# Substitutions in an antibody Fv modelled against a winged helix protein

Target, a winged helix DNA-binding domain-containing protein from Actinomycetes (possibly a single domain): MAEKPRKGPGEEEGRAGSETWAAKPADLAGMGASAASEVDIDPVIHAQARLRIMATLAAVPVGDELHFPRLRELLDMTAGNLSTHLSKLEGAGYVQQNKTYAGRSPATFLALTPEGRVAFERYVRNLRSLLDA

Starting Fv: VH: EVQLQESGPSLVKPSQTLSLTCSVTGDSDDFQAWSWIRKFPGNKLEYMGYIGPGGYTDYHPSLKSRISITRDTSKNQYYLQLNSVTTEDTATYYCASLTGNVWGAGTTVTVSS VL: DIVLTQSPATLSVTPGDSVSLSCRASQSISRSLHWYQQKSHESPRLLIKYATQLMSGIPSRFSGSGSGTDFTLSINSVETEDFGMYFCQQSGTPLRTFGGGTKLEIK

Co-folded model of the target and the binder:
Amino acid sequence: MAEKPRKGPGEEEGRAGSETWAAKPADLAGMGASAASEVDIDPVIHAQARLRIMATLAAVPVGDELHFPRLRELLDMTAGNLSTHLSKLEGAGYVQQNKTYAGRSPATFLALTPEGRVAFERYVRNLRSLLDA
Amino acid sequence: EVQLQESGPSLVKPSQTLSLTCSVTGDSDDFQAWSWIRKFPGNKLEYMGYIGPGGYTDYHPSLKSRISITRDTSKNQYYLQLNSVTTEDTATYYCASLTGNVWGAGTTVTVSS
Amino acid sequence: DIVLTQSPATLSVTPGDSVSLSCRASQSISRSLHWYQQKSHESPRLLIKYATQLMSGIPSRFSGSGSGTDFTLSINSVETEDFGMYFCQQSGTPLRTFGGGTKLEIK
């Protein structure tokens, strides 16, 4: 049975940087024309499974985490498939995995990193720009 | 396994541009973002910047006016340019995966007349 | 940017001692704090990610704790191979930064 998201470690001031660390239009707009010619749609996010993972985690409040079985249930993925995609997202710096315990049982909790949240917002903005053209 | 190797000049004159290459070999599918870090004499580390999977870069504020990180994904190579170097840029330069799991051996660059 | 202050700058110990190294962040970074070891003539080695998660292949005598602004790396019963530099690094913002380092040396 999947459980509701729990508060992550460090929740006390976990929102202290929230007003400034989320992607702002100015931060994303800092990519110049020549940089834009080398900047693609993010291929790590632009995959059905990983896009769904990123979108699901983006909906989790900053400072909260989502239990691995709950994420698997929400996405209707096998544990192996989900784990493979999470490893790729972690290697890109977009997801953190908090490996800890729920009681005496090992447990893994997931959240977007600051880089992941900025990257997802940038991904959405790039797609919206293509669609609005 | 993934391996990183830095290459470039070991000596650069002041006011010139330092250019380094990070060559990535092996199975790098799980490593989609790359960093440049340097170690100064006196054992201080500085995170210079990184390049992400979509080509987005972010740089240390003290370097923004003179640093560029670029890539050639077809060669699996990542490049550092540092313009207008001074003797304060003398350091060992490393490339690494963004998460710090894999590092190159480092290349020592001396800036001297 | 986020400043990481490591203390002490140098820690002199005898093998077998247990030690704690401190890293303090200028603002809350939740658990986004990582510990590296760098021995002479080697590249940095990631010991602990996200404050507490020991990397594969790192001896269990290493452990990490803390969240928010105050973080600790602990080494239970220091071995001769543990002497060298220790750095904290934060990823609480997209741009990462390193602390100034702690040198662990033989007394």

All structures and binding outcomes were computed, and none came from an assay. Numbering is sequential along each chain. Binder residues are labelled VH or VL, and all others belong to the target.

In the starting model, VH Pro53 packed against loop residues Pro43, Val44 and Tyr94, and VH Tyr56 against helical Arg122. VL Tyr50 and VL Gln53 met the Gln96–Lys99 strand. VL Lys49 and VL Arg96 formed salt bridges with helical Glu90 and Glu115, respectively.

## CDR-H2 and the surrounding loops

In trial 1, the outcome of VH p.Tyr56Gln and p.Thr99His with VL p.Ser28His and p.Arg31Asn was a predicted loss of binding. Each new side chain made a hydrogen bond, but VL Asn31, now beside Pro9 and Gln96, gave up the arginine's salt bridge to Glu65 and its hold on Asn98. That loss may have outweighed the additions.

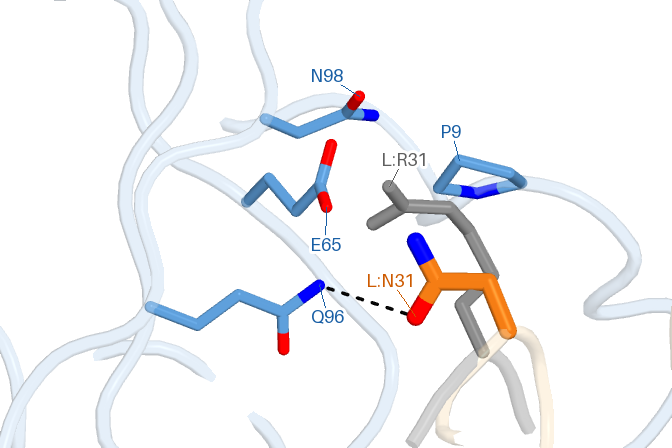
VL p.Arg31Asn near Glu65, Gln96 and Asn98, with the old side chain gray, the new one orange and target residues blue. Only one of the repeated predictions is pictured each time, with dashes for its possible hydrogen bonds; only those that persist from model to model count as bonds in the text.

With VH p.Gly55Lys and p.Tyr56Phe plus VL p.Ser30Asp and p.Tyr50Ser in trial 2, predicted binding got worse. VH Phe56 still lay against Arg122, but neither new charge found a steady partner. The pose shifted, and VL lost packing on Gln96 and Asn98, suggesting that serine was too small to cover the strand.

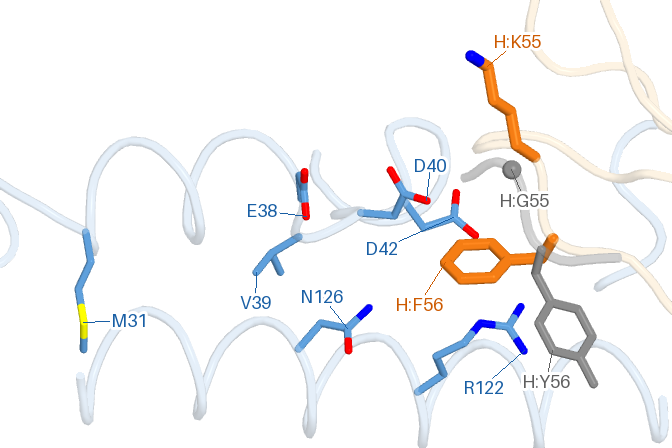
VH p.Tyr56Phe and p.Gly55Lys near Val39 and Arg122.

Trial 3, combining VH p.Asp30Ser and p.Tyr56Glu with VL p.Ser32Gly and p.Thr93Pro, left the Fv a much weaker predicted binder. No reliable pose emerged. Of the replaced residues, only VH Tyr56 had made substantial contact, but the glycine and proline could also have disturbed the VL loops.

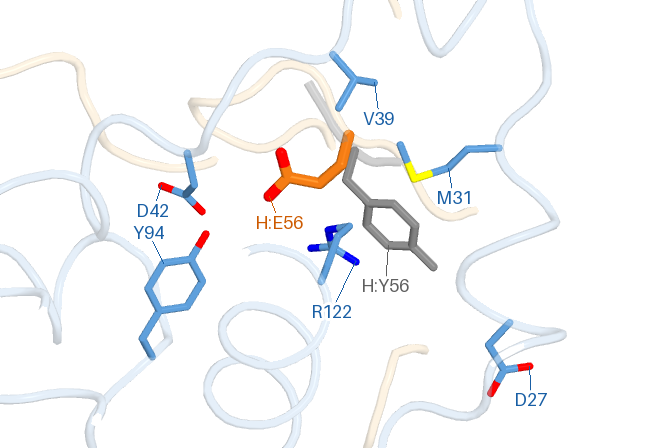
VH p.Tyr56Glu overlaid on the parent pose near Asp42 and Arg122.

The outcome of VH p.Thr99Pro alone, in trial 4, was a loss of modelled binding. The threonine in CDR-H3 had grazed Glu90 and Gly91, whereas proline made no lasting contact. As the pose moved, VL Gln53 gained packing on Lys99 and VL Arg31 lost it on Asn98.

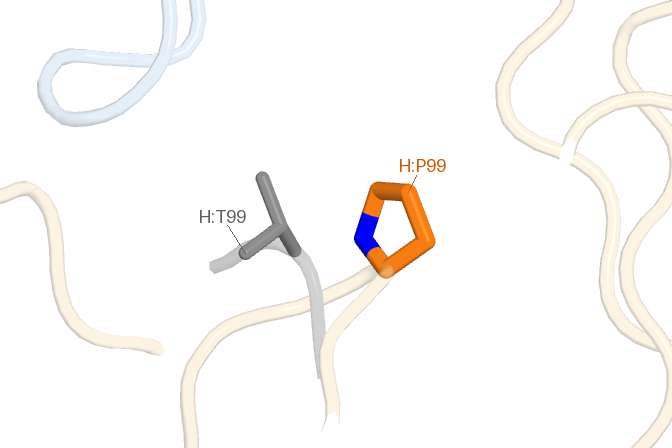
VH p.Thr99Pro, with the parent overlaid on the variant's pose.

When trial 5 introduced VH p.Pro53Gln and p.Tyr56Gly with VL p.Ser91Asp and p.Pro94Ile, predicted binding got far worse, and the Fv could not be placed with confidence. Plausible causes included removing VH Pro53 from its hydrophobic patch and putting an acid, VL Asp91, near Glu115.

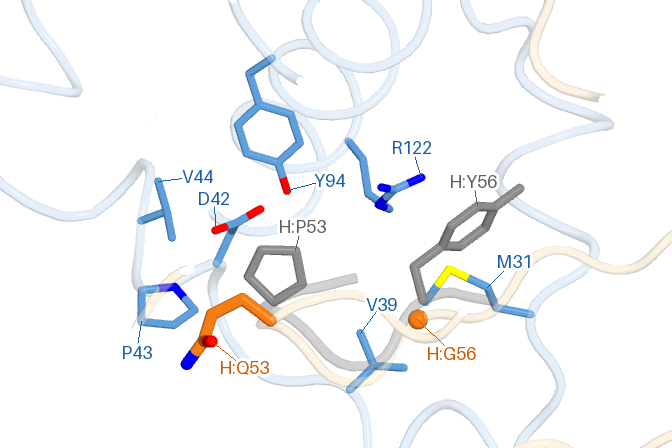
VH p.Pro53Gln and p.Tyr56Gly overlaid on the parent pose near Pro43, Val44, Tyr94 and Arg122.

## The contacts at Lys88 and Glu115

In trial 6, VH p.Phe31Asp and p.Tyr56Gly made the Fv a stronger predicted binder, and this variant became the parent sequence. In CDR-H1, the phenylalanine had only brushed Gly91, whereas aspartate packed on Val44 and Lys88 and paired with the lysine's charge. VH Gly56 largely released Arg122. In the shifted pose, VH Arg71 formed a salt bridge with Asp40 and VH Leu98 packed on Glu115. Neither substitution was tested alone.

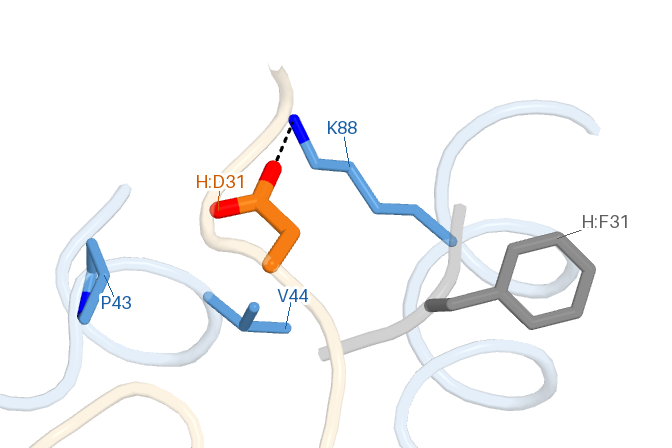
VH p.Phe31Asp near Val44 and Lys88, with the parent overlaid on the variant's pose.

Trial 7, VH p.Tyr50Asp with p.Leu98Ile, resulted in a predicted loss of binding. Both original residues had packed on Glu115. Aspartate instead brought a probably repulsive charge close to it, and isoleucine made only glancing contact. The Fv shifted, gaining contacts at Gly91 and Ala92 but losing the Asp40 salt bridge and VH Pro53's packing on Pro43.

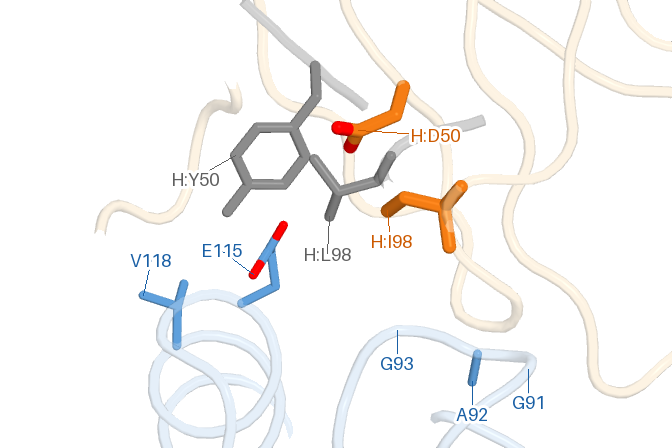
VH p.Leu98Ile and p.Tyr50Asp near Gly91, Ala92 and Glu115.

With VH p.Asp31Arg and p.Tyr50Leu plus VL p.Ser32Arg and p.Tyr50Met in trial 8, computed binding fell sharply, leaving no dependable pose. The charge facing Lys88 had been reversed, and the aromatic rings against Glu115 and Gln96 removed. Any of these could have contributed.

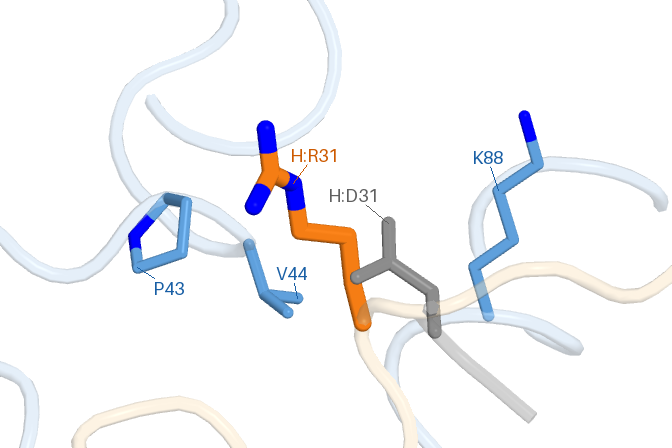
VH p.Asp31Arg near Val44 and Lys88.

VL p.Ser91Asn, in trial 9, left the Fv a stronger binder in the model and was carried forward. The serine in CDR-L3 had scarcely reached Pro114, while asparagine hydrogen-bonded to Glu115. Its longer, neutral side chain apparently suited the carboxylate, and this gain could be assigned to a single substitution.

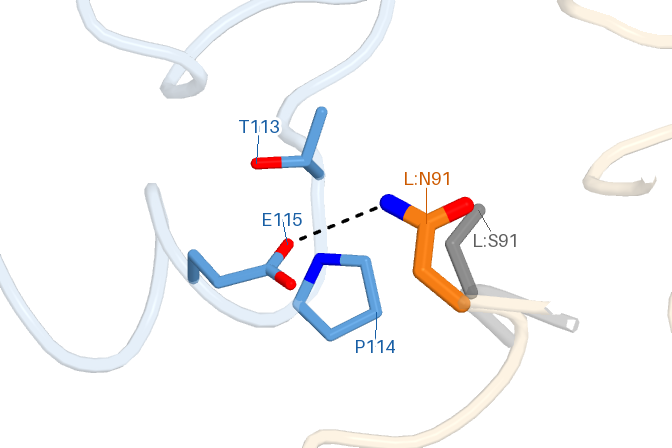
VL p.Ser91Asn near Pro114 and Glu115.

## The first two VH loops and the target strand

The outcome of VH p.Asp31Thr with VL p.Leu95Pro, in trial 10, was no real change in predicted binding, so the parent sequence was kept. Threonine retained Val44 but lost Lys88, and VL position 95 stayed out of steady contact. The VL Asn91 hydrogen bond also disappeared. The contacts did not explain why these losses cost so little.

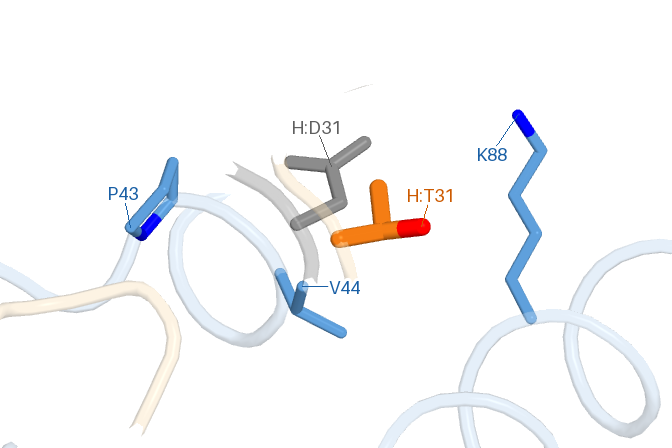
VH p.Asp31Thr near Pro43, Val44 and Lys88.

With VH p.Gly52Leu in trial 11, modelled binding got worse, although leucine reached Ala119 where glycine had made no steady contact. The added packing did not account for the result. CDR-H2 may have needed glycine's small size or backbone freedom next to VH Pro53.

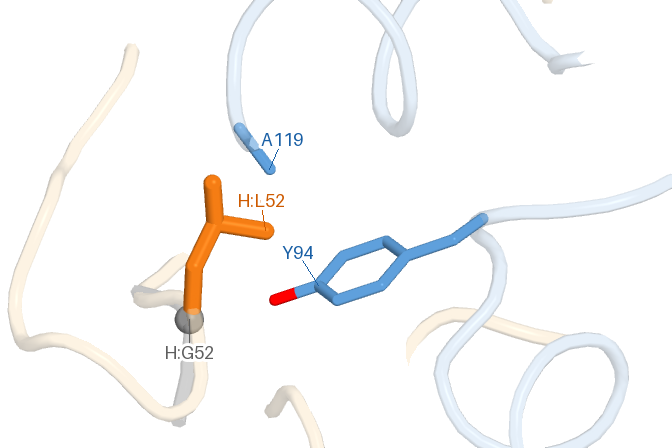
VH p.Gly52Leu near Tyr94 and Ala119.

Trial 12, VH p.Ala33Arg and p.Gly56Tyr with VL p.Gln53His and p.Arg96Tyr, produced a much weaker predicted binder with no trustworthy pose. Tyrosine could not replace the salt bridge from VL Arg96 to Glu115, and VH Arg33 may have crowded Ala92. The glutamine that bonded to the Gln97 backbone was also gone.

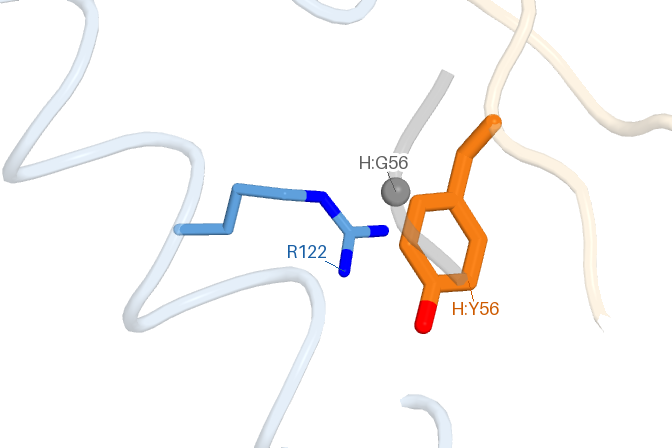
VH p.Gly56Tyr near Arg122.

In trial 13, the outcome of VH p.Asp31Leu with VL p.Gln53Asn was a predicted loss of binding. Asparagine preserved the bond to the Gln97 backbone, while leucine kept Val44 but lost Lys88. The pose shifted, bringing VH Thr99 against Gly91. Since threonine had shed the same salt bridge in trial 10 without evident cost, leucine's bulk or asparagine's shorter reach may have mattered.

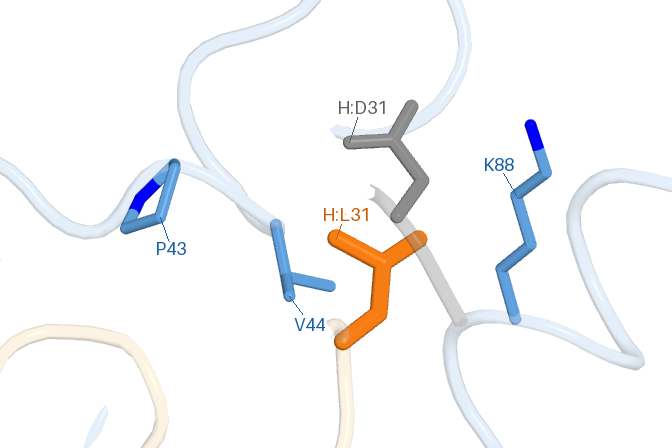
VH p.Asp31Leu near Val44 and Lys88.

With VL p.Tyr50Asp and p.Gly92Gln in trial 14, predicted binding got far worse and the pose became uncertain. A short, charged side chain replaced the ring covering Gln96, and glutamine added bulk near Pro114. Their effects could not be separated.

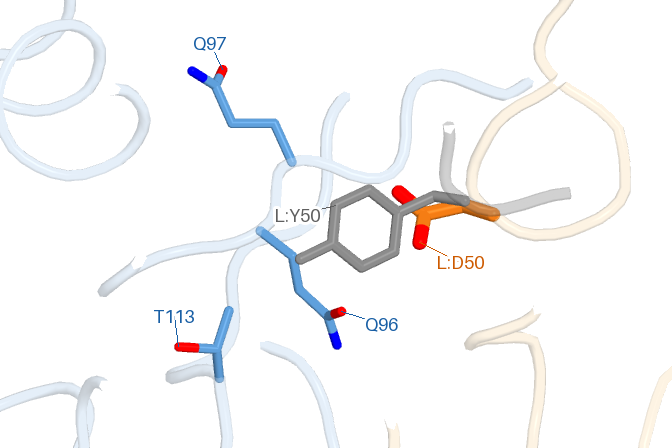
VL p.Tyr50Asp near Gln96 and Gln97.

## CDR-L3 and the Pro114–Val118 surface

Trial 15 combined VH p.Asp31Thr and p.Thr99Pro with VL p.Tyr50Leu and p.Pro94Leu, giving a stronger predicted binder that became the parent sequence. VL Leu94 extended the proline's contact with Pro114 to Glu115 and Val118, and VL Leu50 still covered Gln96. VH Thr31 packed on Val44 and Lys88 without a salt bridge, and VH Asp30 gained contact with Pro43. VH Pro99, unfavorable alone in trial 4, now rested on Gly91 and Gly93. Broader nonpolar packing probably helped, but no substitution could be credited individually.

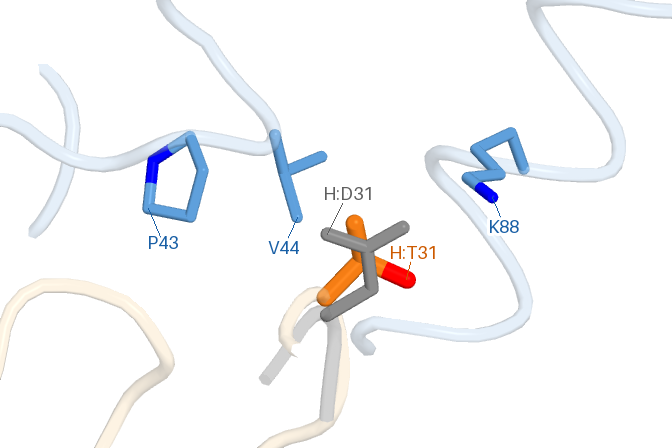
VH p.Asp31Thr beside Pro43, Val44 and Lys88.

In trial 16, the outcome of VH p.Gly54Leu with VL p.Ser32Arg, p.Gly92Ala and p.Leu94Asp was a large predicted loss of binding, with no credible pose. VL Asp94 put a negative charge where leucine had lain against Glu115 and its nonpolar neighbors. VH Leu54 may also have crowded the Val39–Pro43 loop.

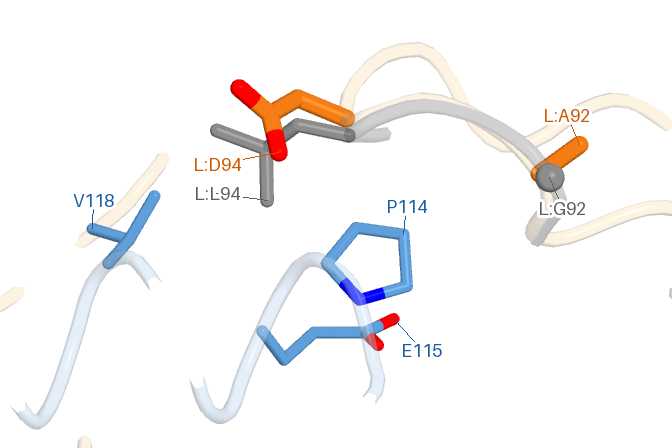
VL p.Leu94Asp and p.Gly92Ala overlaid on the parent pose near Pro114, Glu115 and Val118.

## The resulting interface

The best design came from trial 15 and was predicted to bind far better than the starting Fv, with a confidently modelled interface. It carried VH p.Phe31Thr, p.Tyr56Gly and p.Thr99Pro, and VL p.Tyr50Leu, p.Ser91Asn and p.Pro94Leu.

Final sequence: VH: EVQLQESGPSLVKPSQTLSLTCSVTGDSDDTQAWSWIRKFPGNKLEYMGYIGPGGGTDYHPSLKSRISITRDTSKNQYYLQLNSVTTEDTATYYCASLPGNVWGAGTTVTVSS VL: DIVLTQSPATLSVTPGDSVSLSCRASQSISRSLHWYQQKSHESPRLLIKLATQLMSGIPSRFSGSGSGTDFTLSINSVETEDFGMYFCQQNGTLLRTFGGGTKLEIK

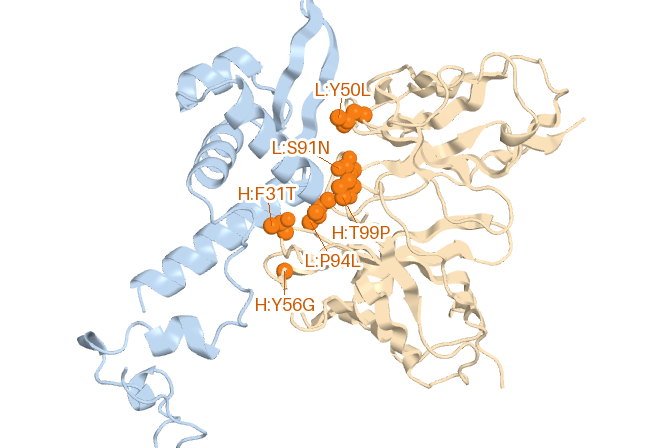
The final complex, with the target pale blue, the binder pale orange and side chains differing from the start as orange spheres.

The predictions favored surrounding Glu115 with a positive charge (VL Arg96), a neutral hydrogen-bond donor (VL Asn91) and packing side chains (VH Tyr50, VH Leu98 and VL Leu94). Nonpolar contact suited the Pro43–Val44–Tyr94 patch, held by VH Pro53, and Gly91 and Gly93, held by VH Pro99 in the final context. VH position 31 accommodated a small aspartate or threonine against Val44 and Lys88.

Along the strand, the favored designs had leucine or tyrosine at VL position 50 over Gln96, with VL Gln53 and VL Arg31 hydrogen-bonding to Gln97 and Asn98. At the edges, VH Asp29, VH Asp58 and VL Lys49 supplied opposite charges to Lys88, Arg122 and Glu90, respectively.

The predictions disfavored leucine in place of VH Gly52. They also argued against acids near Glu115, serine or aspartate at VL position 50, and replacement of VH Pro53 or VL Arg96, although that evidence came only from combined substitutions.